Engineer: How does a small helical binder grip a site where aromatic and aliphatic side chains lie among charged and polar ones? The target is a DUF4440 domain-containing protein from Bacteroidota, possibly just one domain of it.

Target: MSTSKFFLSMALPLLILLSCKATKIEGNSDTIPKYSPVDAALHKTIAALDANFFDAYNHCDLEKQASIYSDNIEFYHDKGGLMTSKEEIIDGTEKNICDKVTRTLVKGSIEVYPIKDYGAVEIGYHTFFNKQEPNAVAVSSKFIIMWQHTNNVWKITKVISLH

Starting minibinder, 73 residues: DDDDDDDEDIERRRRRLKRFLGKHIDPETPDGRRALELLQRIERSAAAGEAHSPEARRDLREAERILRRSFGF

A model of the two together, with the target as the first chain:
Amino acid sequence: MSTSKFFLSMALPLLILLSCKATKIEGNSDTIPKYSPVDAALHKTIAALDANFFDAYNHCDLEKQASIYSDNIEFYHDKGGLMTSKEEIIDGTEKNICDKVTRTLVKGSIEVYPIKDYGAVEIGYHTFFNKQEPNAVAVSSKFIIMWQHTNNVWKITKVISLH
Amino acid sequence: DDDDDDDEDIERRRRRLKRFLGKHIDPETPDGRRALELLQRIERSAAAGEAHSPEARRDLREAERILRRSFGF
């Protein structure tokens, strides 16, 4: 009975549909990939570290901020330049930020990438509120933080702060 | 805005502004040129005995707004 041509024809459309479902949409090299965590546990860890650090930032807990910064910190500020002194970074925060400026993370914006034998890269967006400019429109700013994991301690080793 | 200014605070803020601008502002940028121009005006006002004038206070606040963009996250 007649059926090898029909089975081959019916199987071919099904295979095409399966191929389209499995590969077609996600394989376009001209698109920017949607973020999906490489390591969900690491993402949760870094998000908690971010929240802890920026709670200290927003409450002028300079000792905690200094304890989280590496002694080899490199802070790249697009407006202020490169700062490599932890003491200078903390002094600048005390004098210019504390009690004036607060940071809010853009919810869901954190991306985390493991760095083999080092730690992780955090990329995200945040906004700032400045008490002295209460009517300014909040603008999302991109940031990058390098987290180093050494001896069960996480430290910030590099910051890229963009505005 | 005006409620946070006092006379002793003005002098400390002016000295701090000079120190931080010298270290942390790029004079080749529009913000850097503006901040340095404001500092020059503030210093001239201080030399004339007018450090606490409304104009000098306004210039100080504006320069501090610019400087603040250069620090923190």

Analyst: It has to cover oily surface while finding partners for the polar groups it buries. None of these binders has been made or tested, so every structure and binding effect is a prediction. Each mutant is compared with the parent sequence, meaning the best design so far.

Engineer: Should I prioritize R68N when choosing which binders to make?

Analyst: No, predicted binding falls. Arg68, in the binder's third helix, lies against target Asn96 and Lys100 and hydrogen-bonds to Gln132. The shorter asparagine removes a positive charge near Lys100, but the mutant has no reliable modelled placement, so the cause is uncertain.

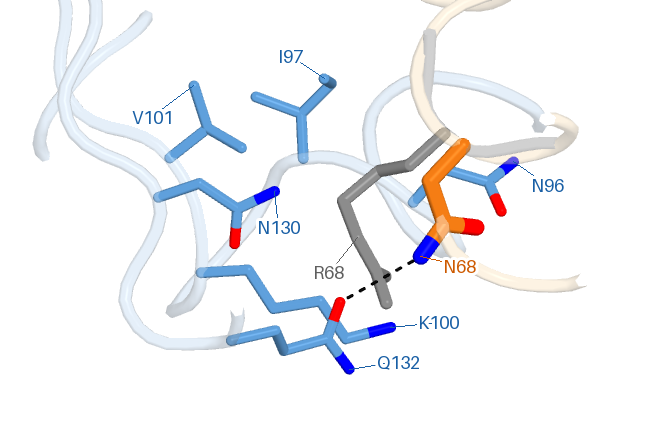
R68N near target Asn96, Lys100 and Gln132, with the old side chain gray, the new one orange and target residues blue. Each close-up shows one of several predicted models, with close polar atoms joined by dashes; the text counts only contacts that most of the models share.

Engineer: Verdict on G72Q?

Analyst: Predicted to be beneficial. Gly72, in the binder's terminal loop, offers only a backbone hydrogen bond to target His77. Glutamine keeps it, adds backbone bonds to Ser161 and His163, and rests against Val101 and Phe128, although binder Phe73 loses its own bond to His163. The side chain probably fills space that glycine leaves empty. G72Q joins the parent sequence.

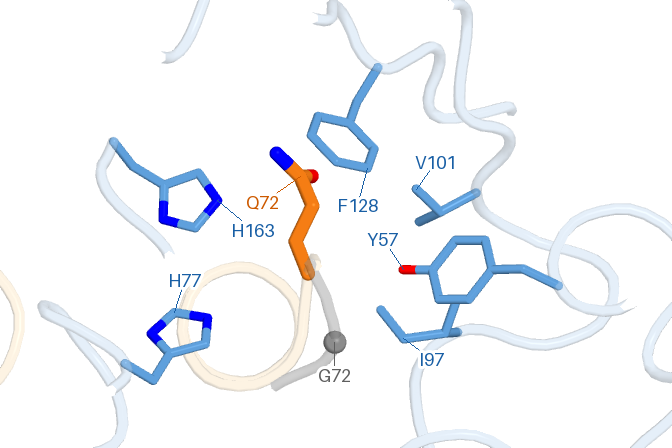
G72Q with target His77, Val101, Phe128 and His163.

Engineer: Does the binder attach better after L67Y?

Analyst: No, it is predicted to attach far less well. Leu67, in the third helix, touches target Asn96. With tyrosine, no dependable arrangement of the complex emerges. The ring may be too bulky, but that is a guess.

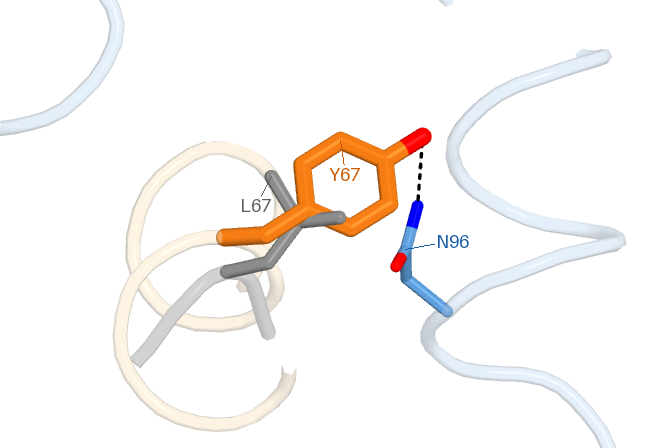
L67Y beside target Asn96.

Engineer: Is R16N worth prioritizing?

Analyst: Yes, predicted binding rises. Arg16, in the binder's first helix, leans on target Lys95, whereas asparagine hydrogen-bonds to target Asn96. Trading a cation beside a lysine for a neutral partner plausibly helps, even though binder Arg19 now sits near Lys95 and Gln72 loses its contacts with target Val101 and Ser161. R16N is carried forward.

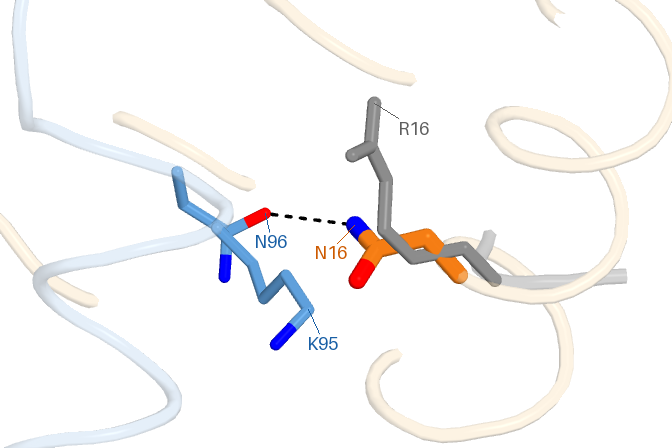
R16N with target Lys95 and Asn96.

Engineer: What is the verdict on L67D?

Analyst: Strongly detrimental, by prediction. Aspartate hardly reaches target Asn96, which leucine contacts, and binder Asn16 loses its hydrogen bond to that same residue. A short, charged side chain seems a poor replacement for leucine's hydrophobic bulk.

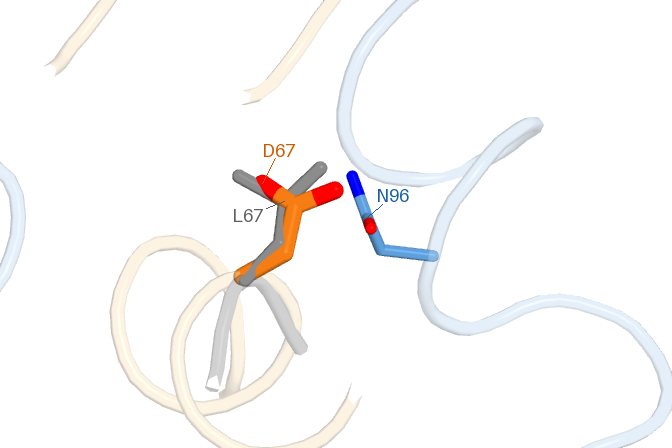
L67D beside target Asn96.

Engineer: Does F73A make the binder attach better?

Analyst: No, the modelled attachment is much weaker. Phe73, the binder's last residue, sits in a hydrophobic pocket that includes target Phe53, Phe54, Tyr57, Phe75, Phe128, Ile145 and Val159. Alanine keeps the backbone hydrogen bonds to Tyr57 and Ser161, but its methyl touches only Phe54 and Tyr57. Those bonds apparently cannot make up for a mostly vacant pocket.

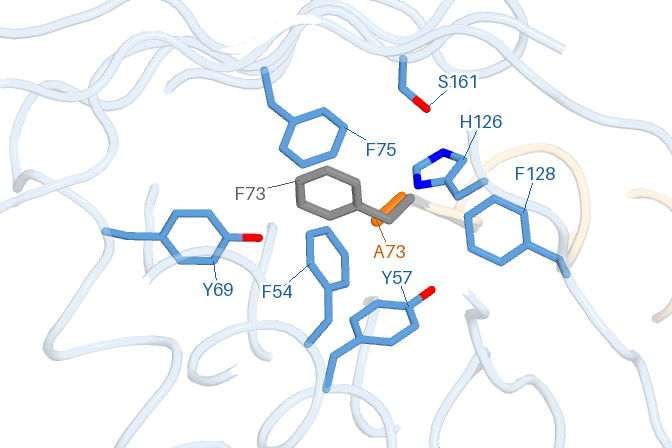
F73A among target Phe54, Tyr57, Phe75 and Phe128.

Engineer: Should F71M be a priority?

Analyst: Yes, binding is expected to rise. Phe71, at the end of the third helix, contacts target Met83, Gly92, Asn96 and Ile97. Methionine keeps only Gly92 and Asn96, while binder Phe73 picks up target His126. A flexible chain may let the neighboring loop settle better, though the contacts alone do not establish that. F71M enters the parent sequence.

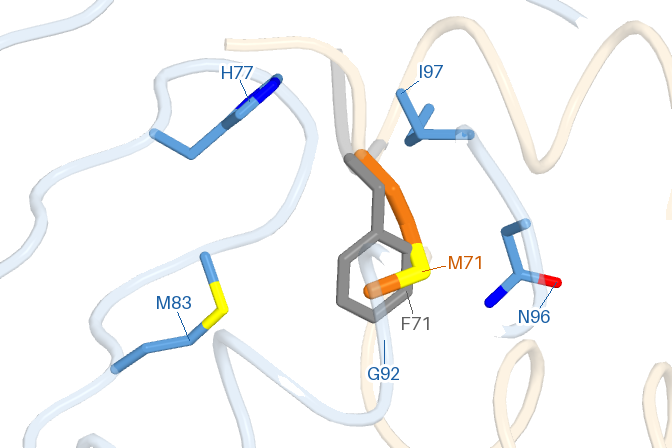
F71M with target Met83, Gly92, Asn96 and Ile97.

Engineer: Your verdict on F73W?

Analyst: Neutral in the prediction. Tryptophan keeps phenylalanine's pocket contacts and backbone bonds and adds a hydrogen bond to target Tyr69, while binder Gln72 stops leaning on target His163. The pocket seems to accept either aromatic side chain with no clear preference. Phe73 stays.

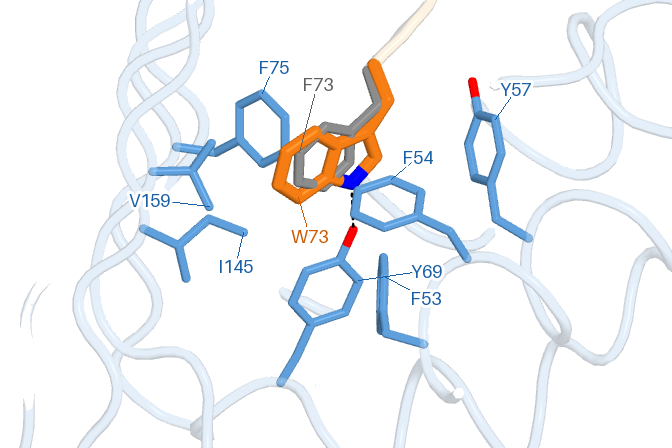
F73W among target Phe53, Phe54, Tyr57, Tyr69 and Phe75.

Engineer: Is attachment better with H24F?

Analyst: No, it is computed to be far poorer. His24, in the first helix, hydrogen-bonds to the backbone of target Gly80 and rests on Met83. Phenylalanine touches His77, Gly80 and Met83 but cannot make that bond. Binder Lys23 also gives up its salt bridge to target Glu88, which binder Arg19 takes over. This spot probably needs a polar ring more than extra hydrophobic contact.

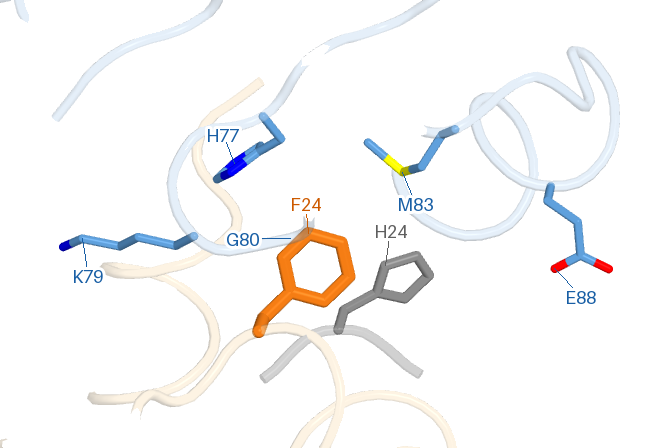
H24F with target His77, Gly80, Met83 and Glu88.

Engineer: Should I prioritize R68N on the present parent sequence?

Analyst: There is no particular reason to, as predicted binding is about unchanged. Arg68 now spans target Asn96, Lys100, Val101, Asn130 and Gln132. Asparagine replaces that reach with hydrogen bonds to Asn130 and the Asn96 backbone, which may compensate. The same mutation is unfavorable in the starting design, so its effect appears to depend on the surrounding sequence. Arg68 remains.

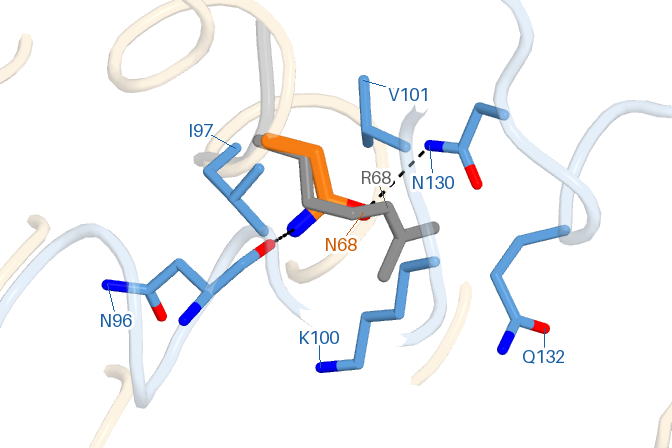
R68N with target Asn96, Lys100, Val101, Asn130 and Gln132.

Engineer: Verdict on Q72L?

Analyst: Predicted to be detrimental. Leucine keeps glutamine's contacts with target Phe128 and His163 and adds Val101, but the backbone bond to His163 passes to binder Phe73, which loses touch with target His126. Since glutamine beats both glycine and leucine, filling space seems only part of its value; it may also position the loop better.

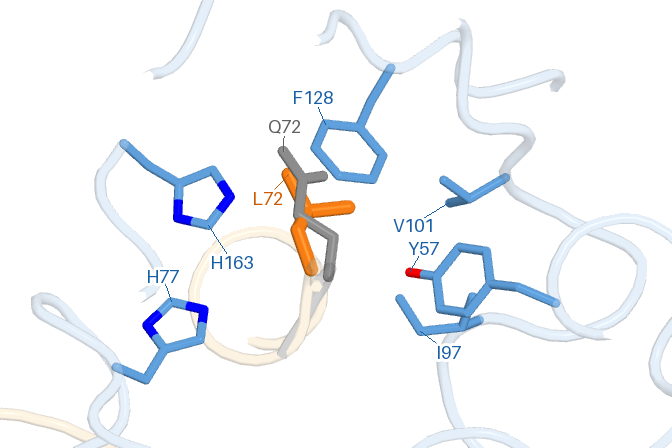
Q72L with target His77, Val101, Phe128 and His163.

Engineer: Does the binder hold on better after K23R?

Analyst: No, it is expected to hold about as before. Lysine and arginine both form a salt bridge from the first helix to target Glu88, suggesting that either cation serves. The parent sequence keeps Lys23.

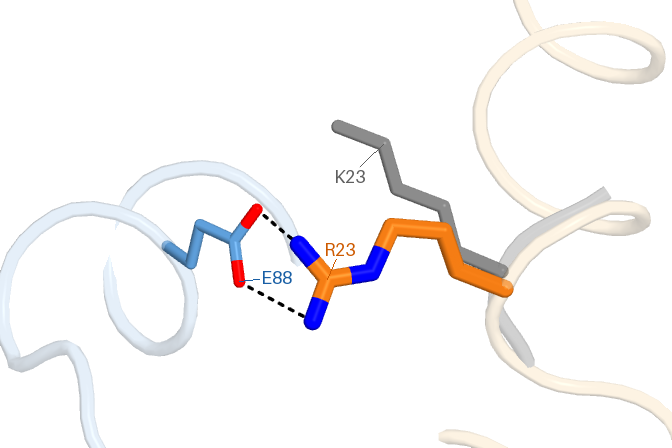
K23R beside target Glu88.

Engineer: Would you prioritize L67M?

Analyst: No, predicted binding falls sharply. Methionine touches target Asn96 just as leucine does, and the one loss is the salt bridge from binder Lys23 to target Glu88. That hardly explains so large a drop. With tyrosine and aspartate also faring badly, leucine's particular shape may help hold the binder's helices in place.

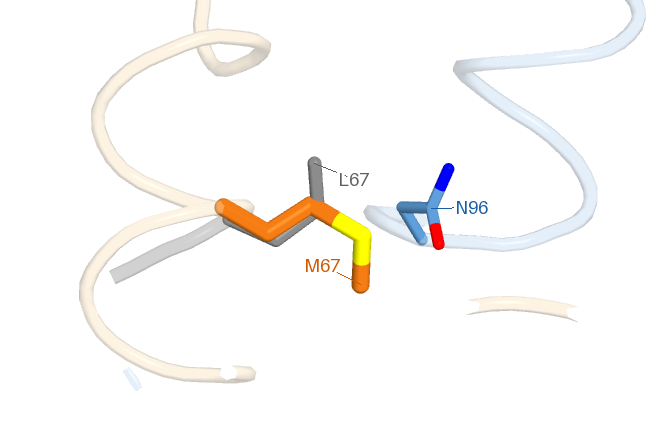
L67M beside target Asn96.

Engineer: And the verdict on F20L?

Analyst: Highly detrimental, as modelled. Phe20, in the first helix, lies against target Gly92 and Lys95, while leucine only grazes them and nearby Asp91 and Asn96. Glycine leaves the surface of the target helix exposed, and a broad, flat ring probably covers it better than a shorter, branched chain.

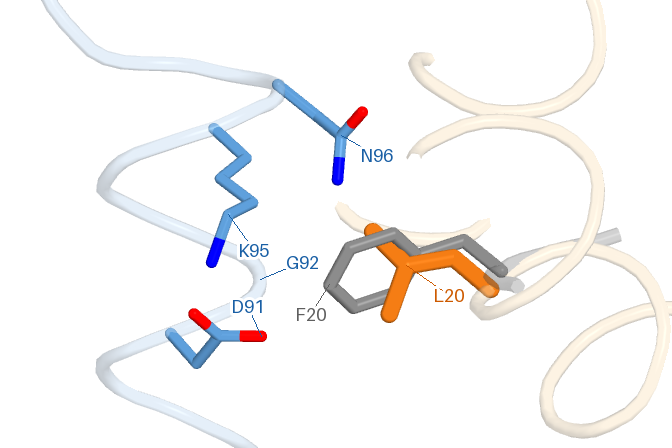
F20L with target Asp91, Gly92, Lys95 and Asn96.

Engineer: Does R65K improve attachment?

Analyst: No, predicted attachment is much the same. Either side chain reaches from the third helix to touch target Glu133. Binder Arg68 loses its hydrogen bond to target Gln132, with little apparent cost. Both long cations seem acceptable, and Arg65 stays.

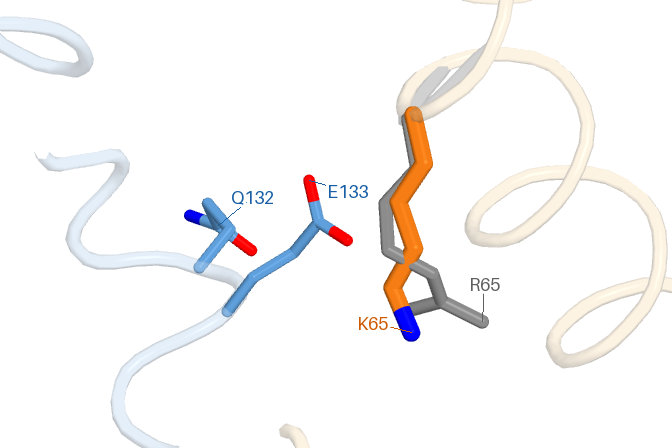
R65K with target Gln132 and Glu133.

Engineer: Should I put F73P high on my list?

Analyst: No, computed binding drops steeply. Proline still touches target Phe54, Tyr57, Phe75 and Phe128, but loses Phe53, Ile145 and Val159. Its backbone hydrogen bonds go to His126 and His163 in place of Tyr57 and Ser161. Like alanine, it is probably too small for the pocket, and its ring also constrains the backbone.

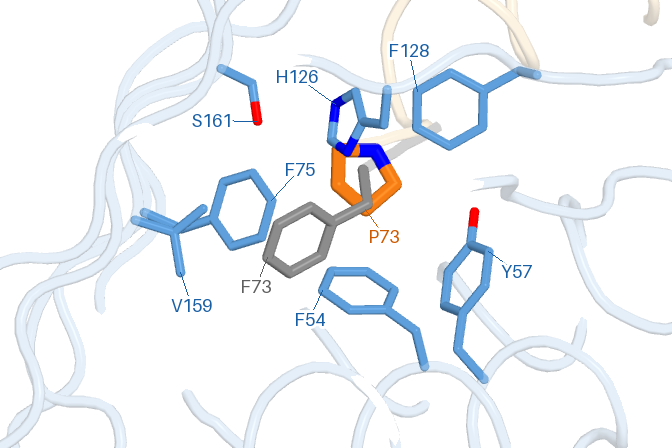
F73P among target Phe54, Tyr57, Phe75, Phe128 and Val159.

Engineer: Which design comes out best overall?

Analyst: The one carrying R16N/F71M/G72Q. It is predicted to bind far better than the starting design, and its interface is modelled with confidence.

Final sequence: DDDDDDDEDIERRRRNLKRFLGKHIDPETPDGRRALELLQRIERSAAAGEAHSPEARRDLREAERILRRSMQF

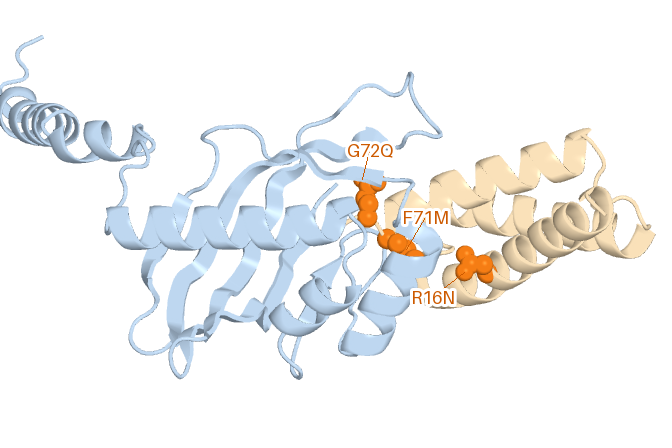
The final complex, with the target pale blue, the binder pale orange and the side chains that differ from the start as orange spheres.

Engineer: What does this target want from a binder?

Analyst: The predictions favor a large aromatic side chain at binder position 73, phenylalanine or tryptophan, filling the target's hydrophobic pocket. Just before it, they favor glutamine at 72, with backbone bonds to target His77 and His163, and methionine over phenylalanine at 71. Leucine is preferred at 67, although it makes little direct contact.

In the binder's first helix, they favor neutral, polar asparagine at 16 facing target Asn96, phenylalanine at 20 over target Gly92, and histidine at 24 bonding to the target's Gly80 backbone. Lysine and arginine do about equally well at binder positions 23 and 65, opposite target glutamates, and arginine is the safer choice at 68.

They argue against alanine or proline at 73, glycine or leucine at 72, leucine at 20, phenylalanine at 24, and tyrosine, aspartate or methionine at 67.